# Reading an antibody interface on a putative quinol monooxygenase

## The target and its site

The target was a putative quinol monooxygenase from the Klebsiella/Raoultella group, and the sequence used may be one domain of it. The binder was an antibody Fv, a VH paired with a VL. Residues are numbered sequentially along each chain.

Target sequence: MGMHVDLLVTLQPREDRVSELHESLLQLREASLAEPGCIDYRLGRAQSPCQKFYLSERWANEQALEKHEGMLHFIEGVQRIEACCLSVEIQKLVWSE

Starting antibody, VH and VL: VH: EVKLLESGPGLVQPSQTLSLTCTVSGFSLSIYIDSWVRQPPGKGLEWIAAIDDDDNTAYNSALKSRLSINRDTSKSQVFLKMNSLQTEDTAIYFCTRRETYLGESYWGPGTMVTVSS VL: DIQMTQSPPSLSASLGDKVTITCQASQDIGYYLAWYQQKPGKAPRQLIRYAFLLNLGTPSRFSGSGSGRDFSFSISNVASEDIASYYCLQFHSKWTFGAGTKLEIK

This is the structural model for those sequences.
Amino acid sequence: MGMHVDLLVTLQPREDRVSELHESLLQLREASLAEPGCIDYRLGRAQSPCQKFYLSERWANEQALEKHEGMLHFIEGVQRIEACCLSVEIQKLVWSE
Amino acid sequence: EVKLLESGPGLVQPSQTLSLTCTVSGFSLSIYIDSWVRQPPGKGLEWIAAIDDDDNTAYNSALKSRLSINRDTSKSQVFLKMNSLQTEDTAIYFCTRRETYLGESYWGPGTMVTVSS
Amino acid sequence: DIQMTQSPPSLSASLGDKVTITCQASQDIGYYLAWYQQKPGKAPRQLIRYAFLLNLGTPSRFSGSGSGRDFSFSISNVASEDIASYYCLQFHSKWTFGAGTKLEIK
């Protein structure tokens, strides 16, 4: 039974914090991919002139995501994201196909 | 902005069943845990029960035999049922949502439930 | 279930003081601890989550620290609007609130 948790995170950076956000998200991705429960963790940057960033995440189950949310790298990542972003949206998805 | 609003009977008699409804409105992340928390007059906060966006439930062990939590996602509502009410169940009952990814917490204003003959 | 021991049960401070409230968990809860403020007649308001992460709108004079079993919450430069009860909450396994700390201003 597939009980994956799929997330799409949309991040609107502050104008003067784009590079800082990018570096923070790369670090967060690296640490997140090392977690046994992380199936996929992709970072995308919108093509010019849009400044948005996107995370596409797949977690093995809800317990894996809950464990991720308690990791120091995640909590510190949230802190940096809040400092660097005007807005963050998070959607739980069901992918077609 | 997420808003929560509790509704309930106000006054109930001992041995009856309490039924509470929490209505959630506004934009909310799709990963969350909703809880009921109560507070007797002049006392501290006591967690009662929770239900998440996948319908997993958890209950306060001391109260579990009397509790049931359910939700209706089509109406954005969470329900609490508590059987066999006693006077010590008199409290303000709050519903609260924690969006689990970012950890933000939203609370309703609470609804007073008085258990008295 | 996880027990939370919160100290002190009450405290009195002068404007501008620094105050510290502690919570101890009966087992390791990692960073799964939040701090709440409740003013009389109001719903609780979460100030800090994940032990140290300030919620949006929380003044920077509030801080949290700790991990595992021992946690601290501090208010620097106490102001009159800080009159409230404060509660820790563990959310590692189910939820457990501390007994609360009532802050009064002299």

The site combined a helical face, running from target Glu62 to Glu82, with a strand from target Val88 to Lys92 and nearby Leu7. Much of it was greasy: Leu65, Leu72, Phe74, Ile75, Val78 and Ile90. Around that surface lay several acids, among them Glu62, Glu66, Glu69 and Glu82, with Lys92 as a basic spot.

In the starting model, VH covered the strand and part of the helical face, while VL lay mainly on the helices. VH Asp53 and Asp54 formed salt bridges with target Lys92, and VL Arg49 formed one with target Glu82. Structures and binding effects alike were judged in silico, from a model's view of each interface, and nothing was measured at the bench.

## CDR-H3 beside target Glu82

The first round changed VH glutamate 104 to arginine. The glutamate sat near target Glu82, placing two negative charges close together. If the binder took on this arginine, its engagement with the target was predicted to be enhanced, so the substitution entered the baseline. Arg104 made only marginal contact with Glu82. Removing the like charge probably helped, though no firm salt bridge appeared.

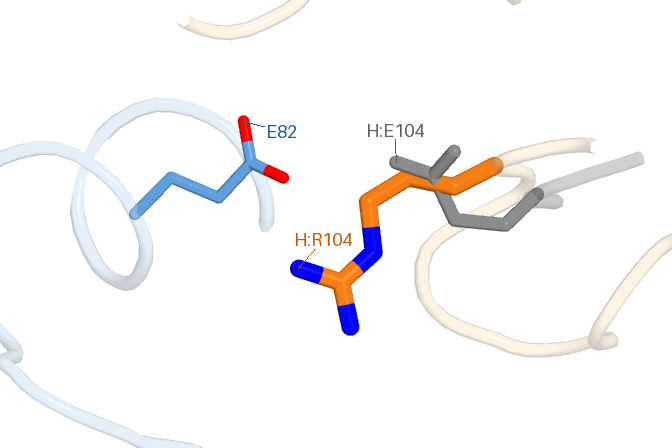
VH glutamate 104 to arginine, with the old side chain in gray, the new one in orange and target Glu82 in blue. Dashes in these pictures mark polar contacts in a single prediction; some don't hold up in repeat predictions, and the text doesn't count them.

The next round took the same position from arginine 104 to methionine, giving up that slight contact with target Glu82. The prediction was a much worse binder, and the baseline kept its arginine. The methionine variant had no reliably modelled pose, so its contacts cannot be read. Losing the positive charge may have hurt, but the contacts do not explain so large a drop.

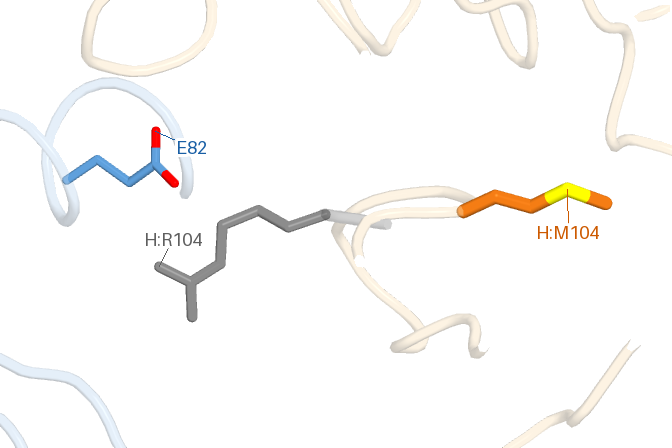
VH arginine 104 to methionine, with the variant laid onto the earlier design's pose near target Glu82.

## Leucines of CDR-L2 and CDR-H3 over target Val78

VL leucine 53 to glycine came next. In the baseline, Leu53 lay against target Val78 and Gln79. Compared with the baseline, the variant was predicted to grip the target less firmly, and it was set aside. Gly53 kept only a faint contact with Gln79. Other residues shifted: VH Tyr101 gained target Glu57 and VL Phe52 gained Glu76, while VL Tyr31 lost Leu72. The likeliest cause is the loss of a greasy side chain from a largely apolar patch.

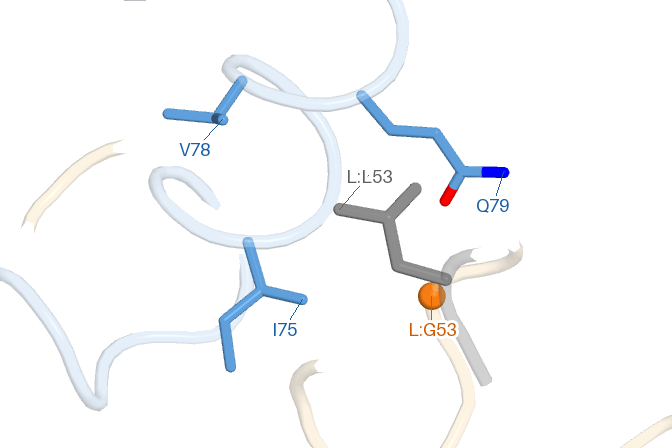
VL leucine 53 to glycine, with target Ile75, Val78 and Gln79.

The following round changed VH leucine 102 to arginine. Leu102 was packed against target Val78, Val88 and Ile90. With arginine in place, engagement was predicted to be impaired, and the baseline stood. Arg102 still touched Val78 but no longer packed on Val88 or Ile90. A charged side chain is a poor match for three aliphatic neighbors, which probably accounts for the loss.

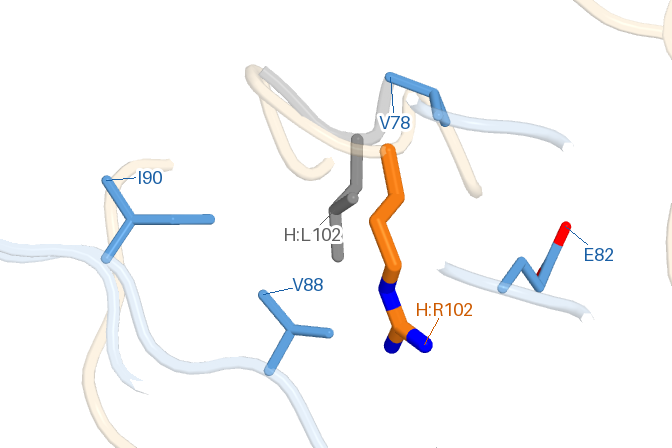
VH leucine 102 to arginine, with target Val78, Glu82, Val88 and Ile90.

## CDR-H1 along the target strand

This round paired two substitutions, VH serine 30 to tryptophan and VL leucine 56 to proline. Ser30 had grazed target Ile90, and Leu56 had made an equally slight contact with target Glu82. The prediction was essentially no change in binding, so neither was carried forward. Trp30 packed on target Glu89 and Ile90, and Pro56 packed on Glu82. The added contacts brought no predicted gain, and the pairing hides what each change did alone.

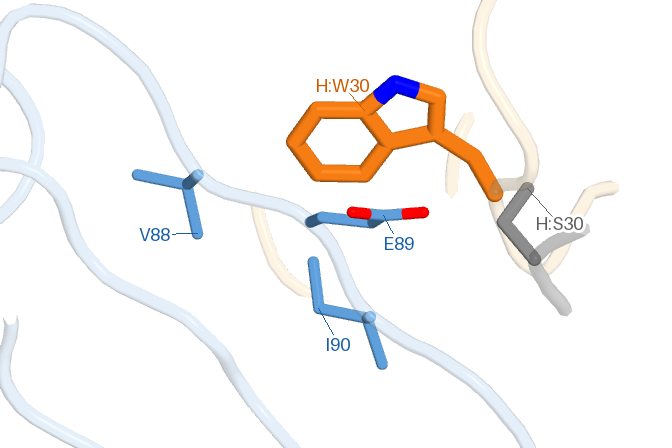
VH serine 30 to tryptophan, with target Val88, Glu89 and Ile90.

Another pair followed: VH isoleucine 31 to alanine and VL leucine 53 to serine. Ile31 had packed on target Leu7 and Lys92, and Leu53 on target Val78 and Gln79. The double variant was predicted to hold the target less firmly than the baseline, which stayed as it was. Ala31 made only slight contact with Ile90, and Ser53 with Ile75 and Gln79. VH Leu29 gained contacts with Val88 and Glu89 and a backbone hydrogen bond with Ile90, while VH Tyr101 lost Val9. Less apolar contact at the two positions probably contributed, but their shares cannot be separated.

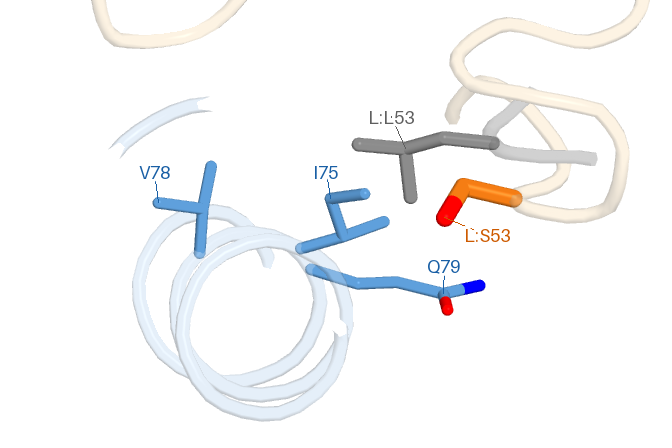
VL leucine 53 to serine, with target Ile75, Val78 and Gln79.

VH serine 30 was then changed to glycine, again starting from a side chain that only grazed target Ile90. With glycine there, engagement was predicted to be preserved, and the baseline did not move. Gly30 kept the same slight contact with Ile90. A side chain doing so little could probably be removed at little cost.

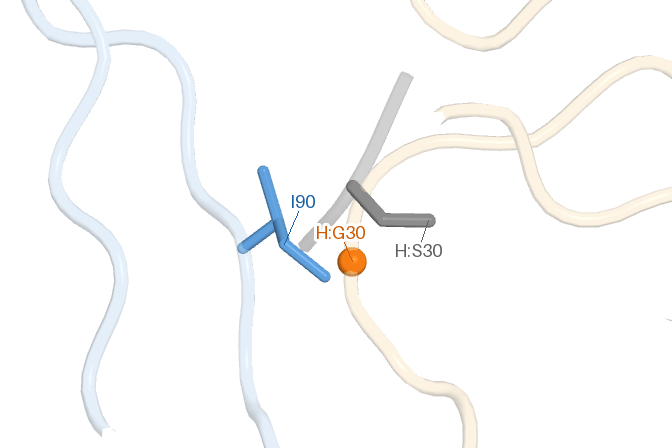
VH serine 30 to glycine, with target Ile90.

Next came VH isoleucine 31 to leucine, at a residue packed on target Leu7 and Lys92. The prediction was no real change in binding, and isoleucine was retained. Leu31 touched the same two target residues. The side chains are similar in size and greasiness, which probably explains the result.

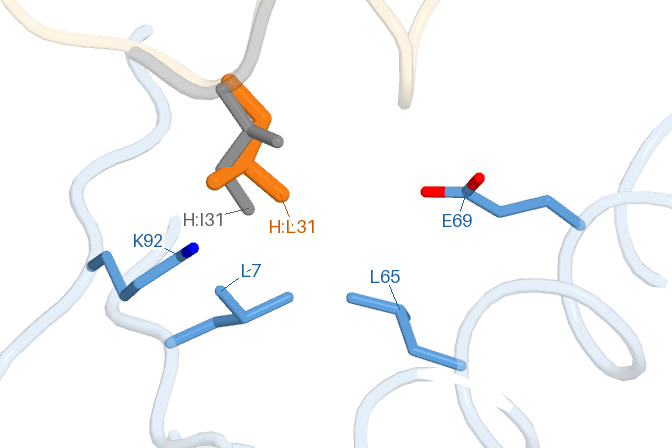
VH isoleucine 31 to leucine, with target Leu7, Leu65, Glu69 and Lys92.

## VH Tyr101 and the aromatic side chains of VL

VH tyrosine 101 to histidine altered a central CDR-H3 residue. Tyr101 packed on target Leu7, Val9, Phe74 and Ile90 and formed a hydrogen bond with Glu57. The histidine variant was predicted to grip less firmly than the baseline and was not kept. His101 held on to Phe74 and Ile90 and gained packing and a hydrogen bond with Glu69, but lost Leu7, Val9 and Glu57. Elsewhere, VH Arg104 gained a hydrogen bond to the backbone of Val88, and VL Phe52 gained packing on Glu76. The more polar histidine ring was probably less at home among these apolar neighbors.

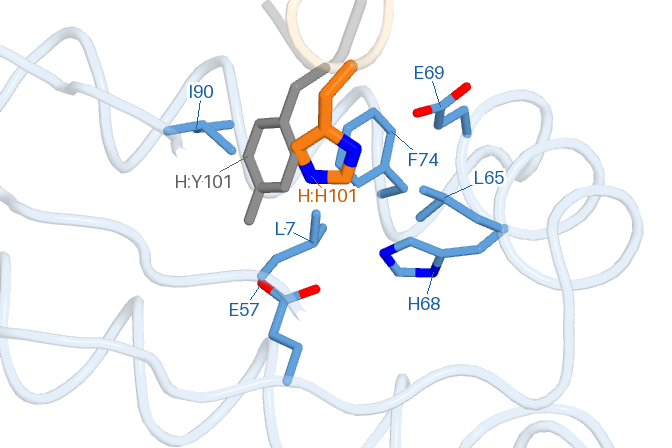
VH tyrosine 101 to histidine, with target Leu7, Glu57, Leu65, His68, Glu69, Phe74 and Ile90.

VL tyrosine 31 to phenylalanine removed a hydroxyl from a ring packed on target Leu72 and Ile75. If the binder took on this phenylalanine, engagement was predicted to be about the same, so tyrosine remained. Phe31 packed on the same two residues, which suggests that the ring mattered more here than the hydroxyl.

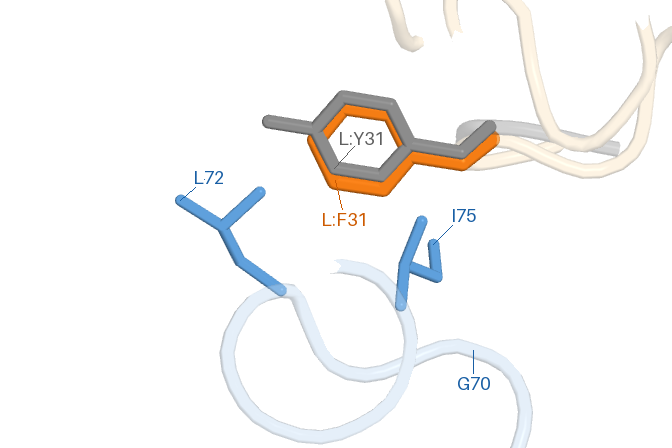
VL tyrosine 31 to phenylalanine, with target Gly70, Leu72 and Ile75.

VL phenylalanine 52 to glutamine changed another residue packed on target Leu72 and Ile75. The prediction was a worse binder, and phenylalanine stayed in the baseline. Gln52 reached only Ile75. VH Tyr101 gained Leu65 and Glu69 but lost Val9, VH Arg104 gained a hydrogen bond to the backbone of Val88, and VL Tyr32 lost one to the backbone of Gly70. Swapping an aromatic ring for a polar amide probably weakened the apolar packing.

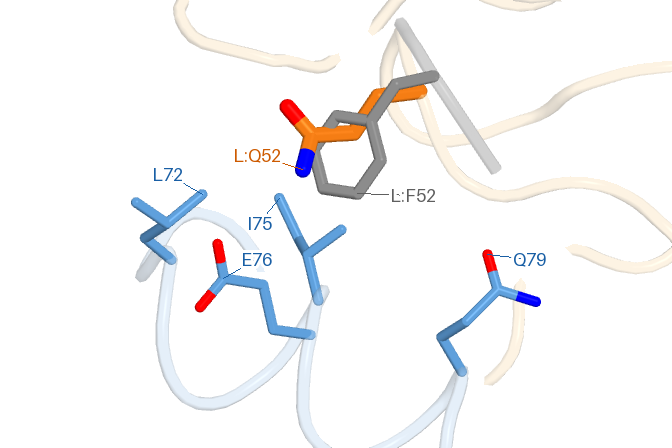
VL phenylalanine 52 to glutamine, with target Leu72, Ile75, Glu76 and Gln79.

VL tyrosine 50 to glutamate came next, at a ring that packed on target Ile75. Compared with the baseline, this variant was predicted to grip the target far less firmly, and it was dropped. No dependable pose emerged, so its new contacts are unknown. An acid facing a greasy residue on an acid-rich surface is a plausible cause.

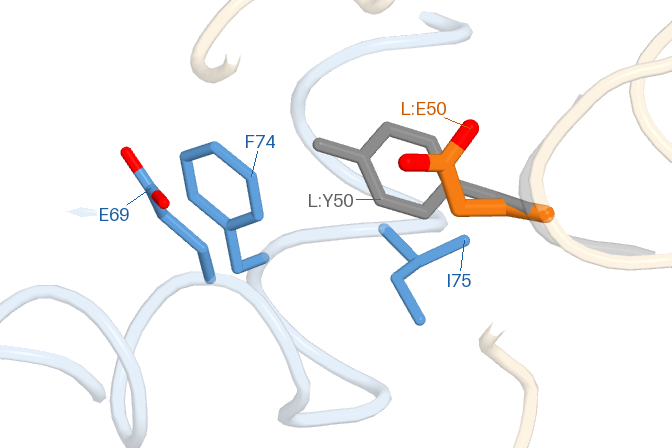
VL tyrosine 50 to glutamate, with target Glu69, Phe74 and Ile75.

## CDR-H3 and CDR-L1 around target Glu69 and Gly70

Two substitutions were made together here: VH tyrosine 101 to leucine and VL glycine 30 to valine. Tyr101 had the contacts described above, with Leu7, Val9, Phe74, Ile90 and Glu57, while Gly30 had no steady contact with the target. With both in place, engagement was predicted to be enhanced, and the pair joined the baseline. Leu101 packed on Leu65, Glu69, Phe74 and Ile90, and its backbone formed a hydrogen bond with Glu69. Val30 packed on Gly70. Around Glu69, VH Arg98 gained a salt bridge, VL Tyr50 a hydrogen bond and VL Tyr32 packing. Added apolar contact may have helped, but the gain belongs to the pair.

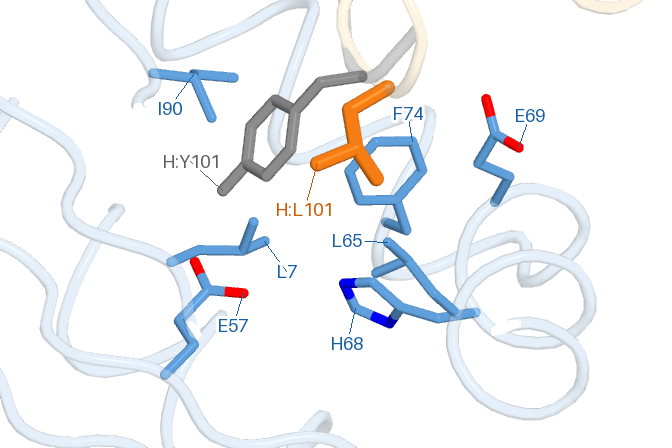
VH tyrosine 101 to leucine, with target Leu7, Glu57, Leu65, His68, Glu69, Phe74 and Ile90.

VL tyrosine 32 to phenylalanine followed. Tyr32 packed on target Glu69 and Gly70 and formed hydrogen bonds to the backbone of Glu66 and Gly70. The prediction was a better binder, and phenylalanine was carried forward. Phe32 kept the packing but not the hydrogen bonds. Elsewhere, the backbone of VH Ser28 gained a hydrogen bond to Gln91, and VH Leu102 gained packing on Val88. Perhaps the hydroxyl's bonds had not repaid the cost of stripping away its water.

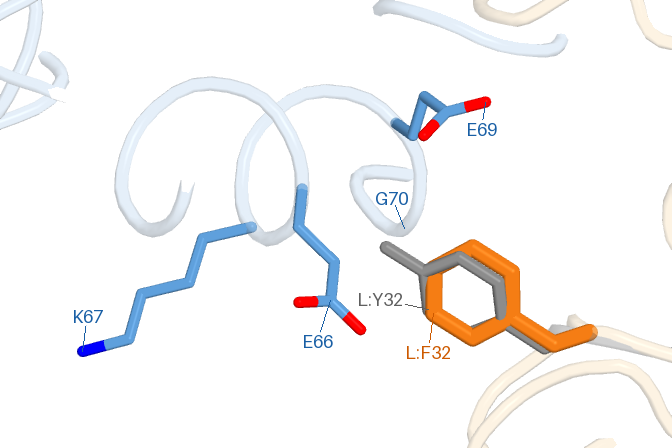
VL tyrosine 32 to phenylalanine, with target Glu66, Lys67, Glu69 and Gly70.

VH serine 30 to threonine returned to CDR-H1, where Ser30 now formed a hydrogen bond to the backbone of target Lys92. The threonine variant was predicted to grip the target about as firmly as the baseline, so serine stayed. Thr30 only skimmed Ile90. VH Ser28 lost its bond to Gln91, Leu29 its packing on Ile90 and Asp53 its salt bridge with Lys92. In return, VH Ile31 gained a backbone hydrogen bond with Ile90, and VL Leu56 gained packing on Glu82. These gains may have offset the losses, but the contacts do not settle it.

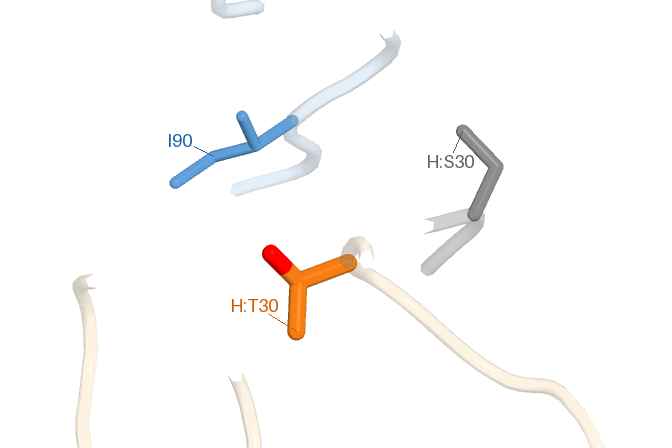
VH serine 30 to threonine, with the old binder laid onto the new pose near target Ile90.

## The final design

The best design carried VH Arg104 and Leu101 with VL Val30 and Phe32. It was predicted to bind far better than the starting antibody, through a confidently modelled interface.

Final antibody, VH and VL: VH: EVKLLESGPGLVQPSQTLSLTCTVSGFSLSIYIDSWVRQPPGKGLEWIAAIDDDDNTAYNSALKSRLSINRDTSKSQVFLKMNSLQTEDTAIYFCTRRETLLGRSYWGPGTMVTVSS VL: DIQMTQSPPSLSASLGDKVTITCQASQDIVYFLAWYQQKPGKAPRQLIRYAFLLNLGTPSRFSGSGSGRDFSFSISNVASEDIASYYCLQFHSKWTFGAGTKLEIK

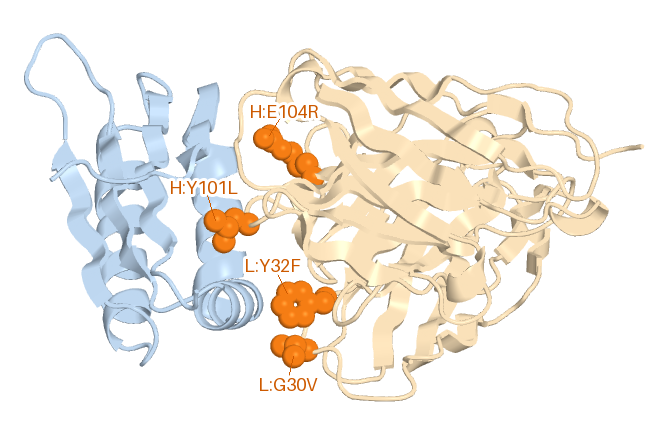
The whole final complex, with the target in pale blue, the binder in pale orange and the side chains that differ from the start as orange spheres.

## What this target wants from a binder

The predictions favor a greasy core with charges placed around it. VH 102 suited leucine against target Val88 and Ile90, and arginine there was unfavorable. VH 101 sat among mostly apolar residues: histidine did worse than tyrosine, while leucine did better, though only alongside VL Val30.

On VL, position 52 favored phenylalanine over glutamine, and position 31 accepted either tyrosine or phenylalanine. Position 32 favored phenylalanine over tyrosine. Position 53 favored leucine over glycine; serine also fared worse, but only together with a change at VH 31. That VH position accepted isoleucine or leucine, while alanine was never tested alone.

Charge needs matching to place. Near target Glu82, VH 104 favored arginine over glutamate and, by a wide margin, over methionine. Glutamate at VL 50 was strongly unfavorable. The final model also paired VH Arg98 with target Glu69, VL Arg49 with Glu82, and VH Asp53 and Asp54 with Lys92, but none of these binder residues was varied.

VH 30 was forgiving: glycine and threonine changed little, as did tryptophan when paired with VL Pro56. For this target, the predictions favor keeping the apolar contacts, avoiding acids beside its glutamates, and not assuming that an extra contact or hydrogen bond will improve binding.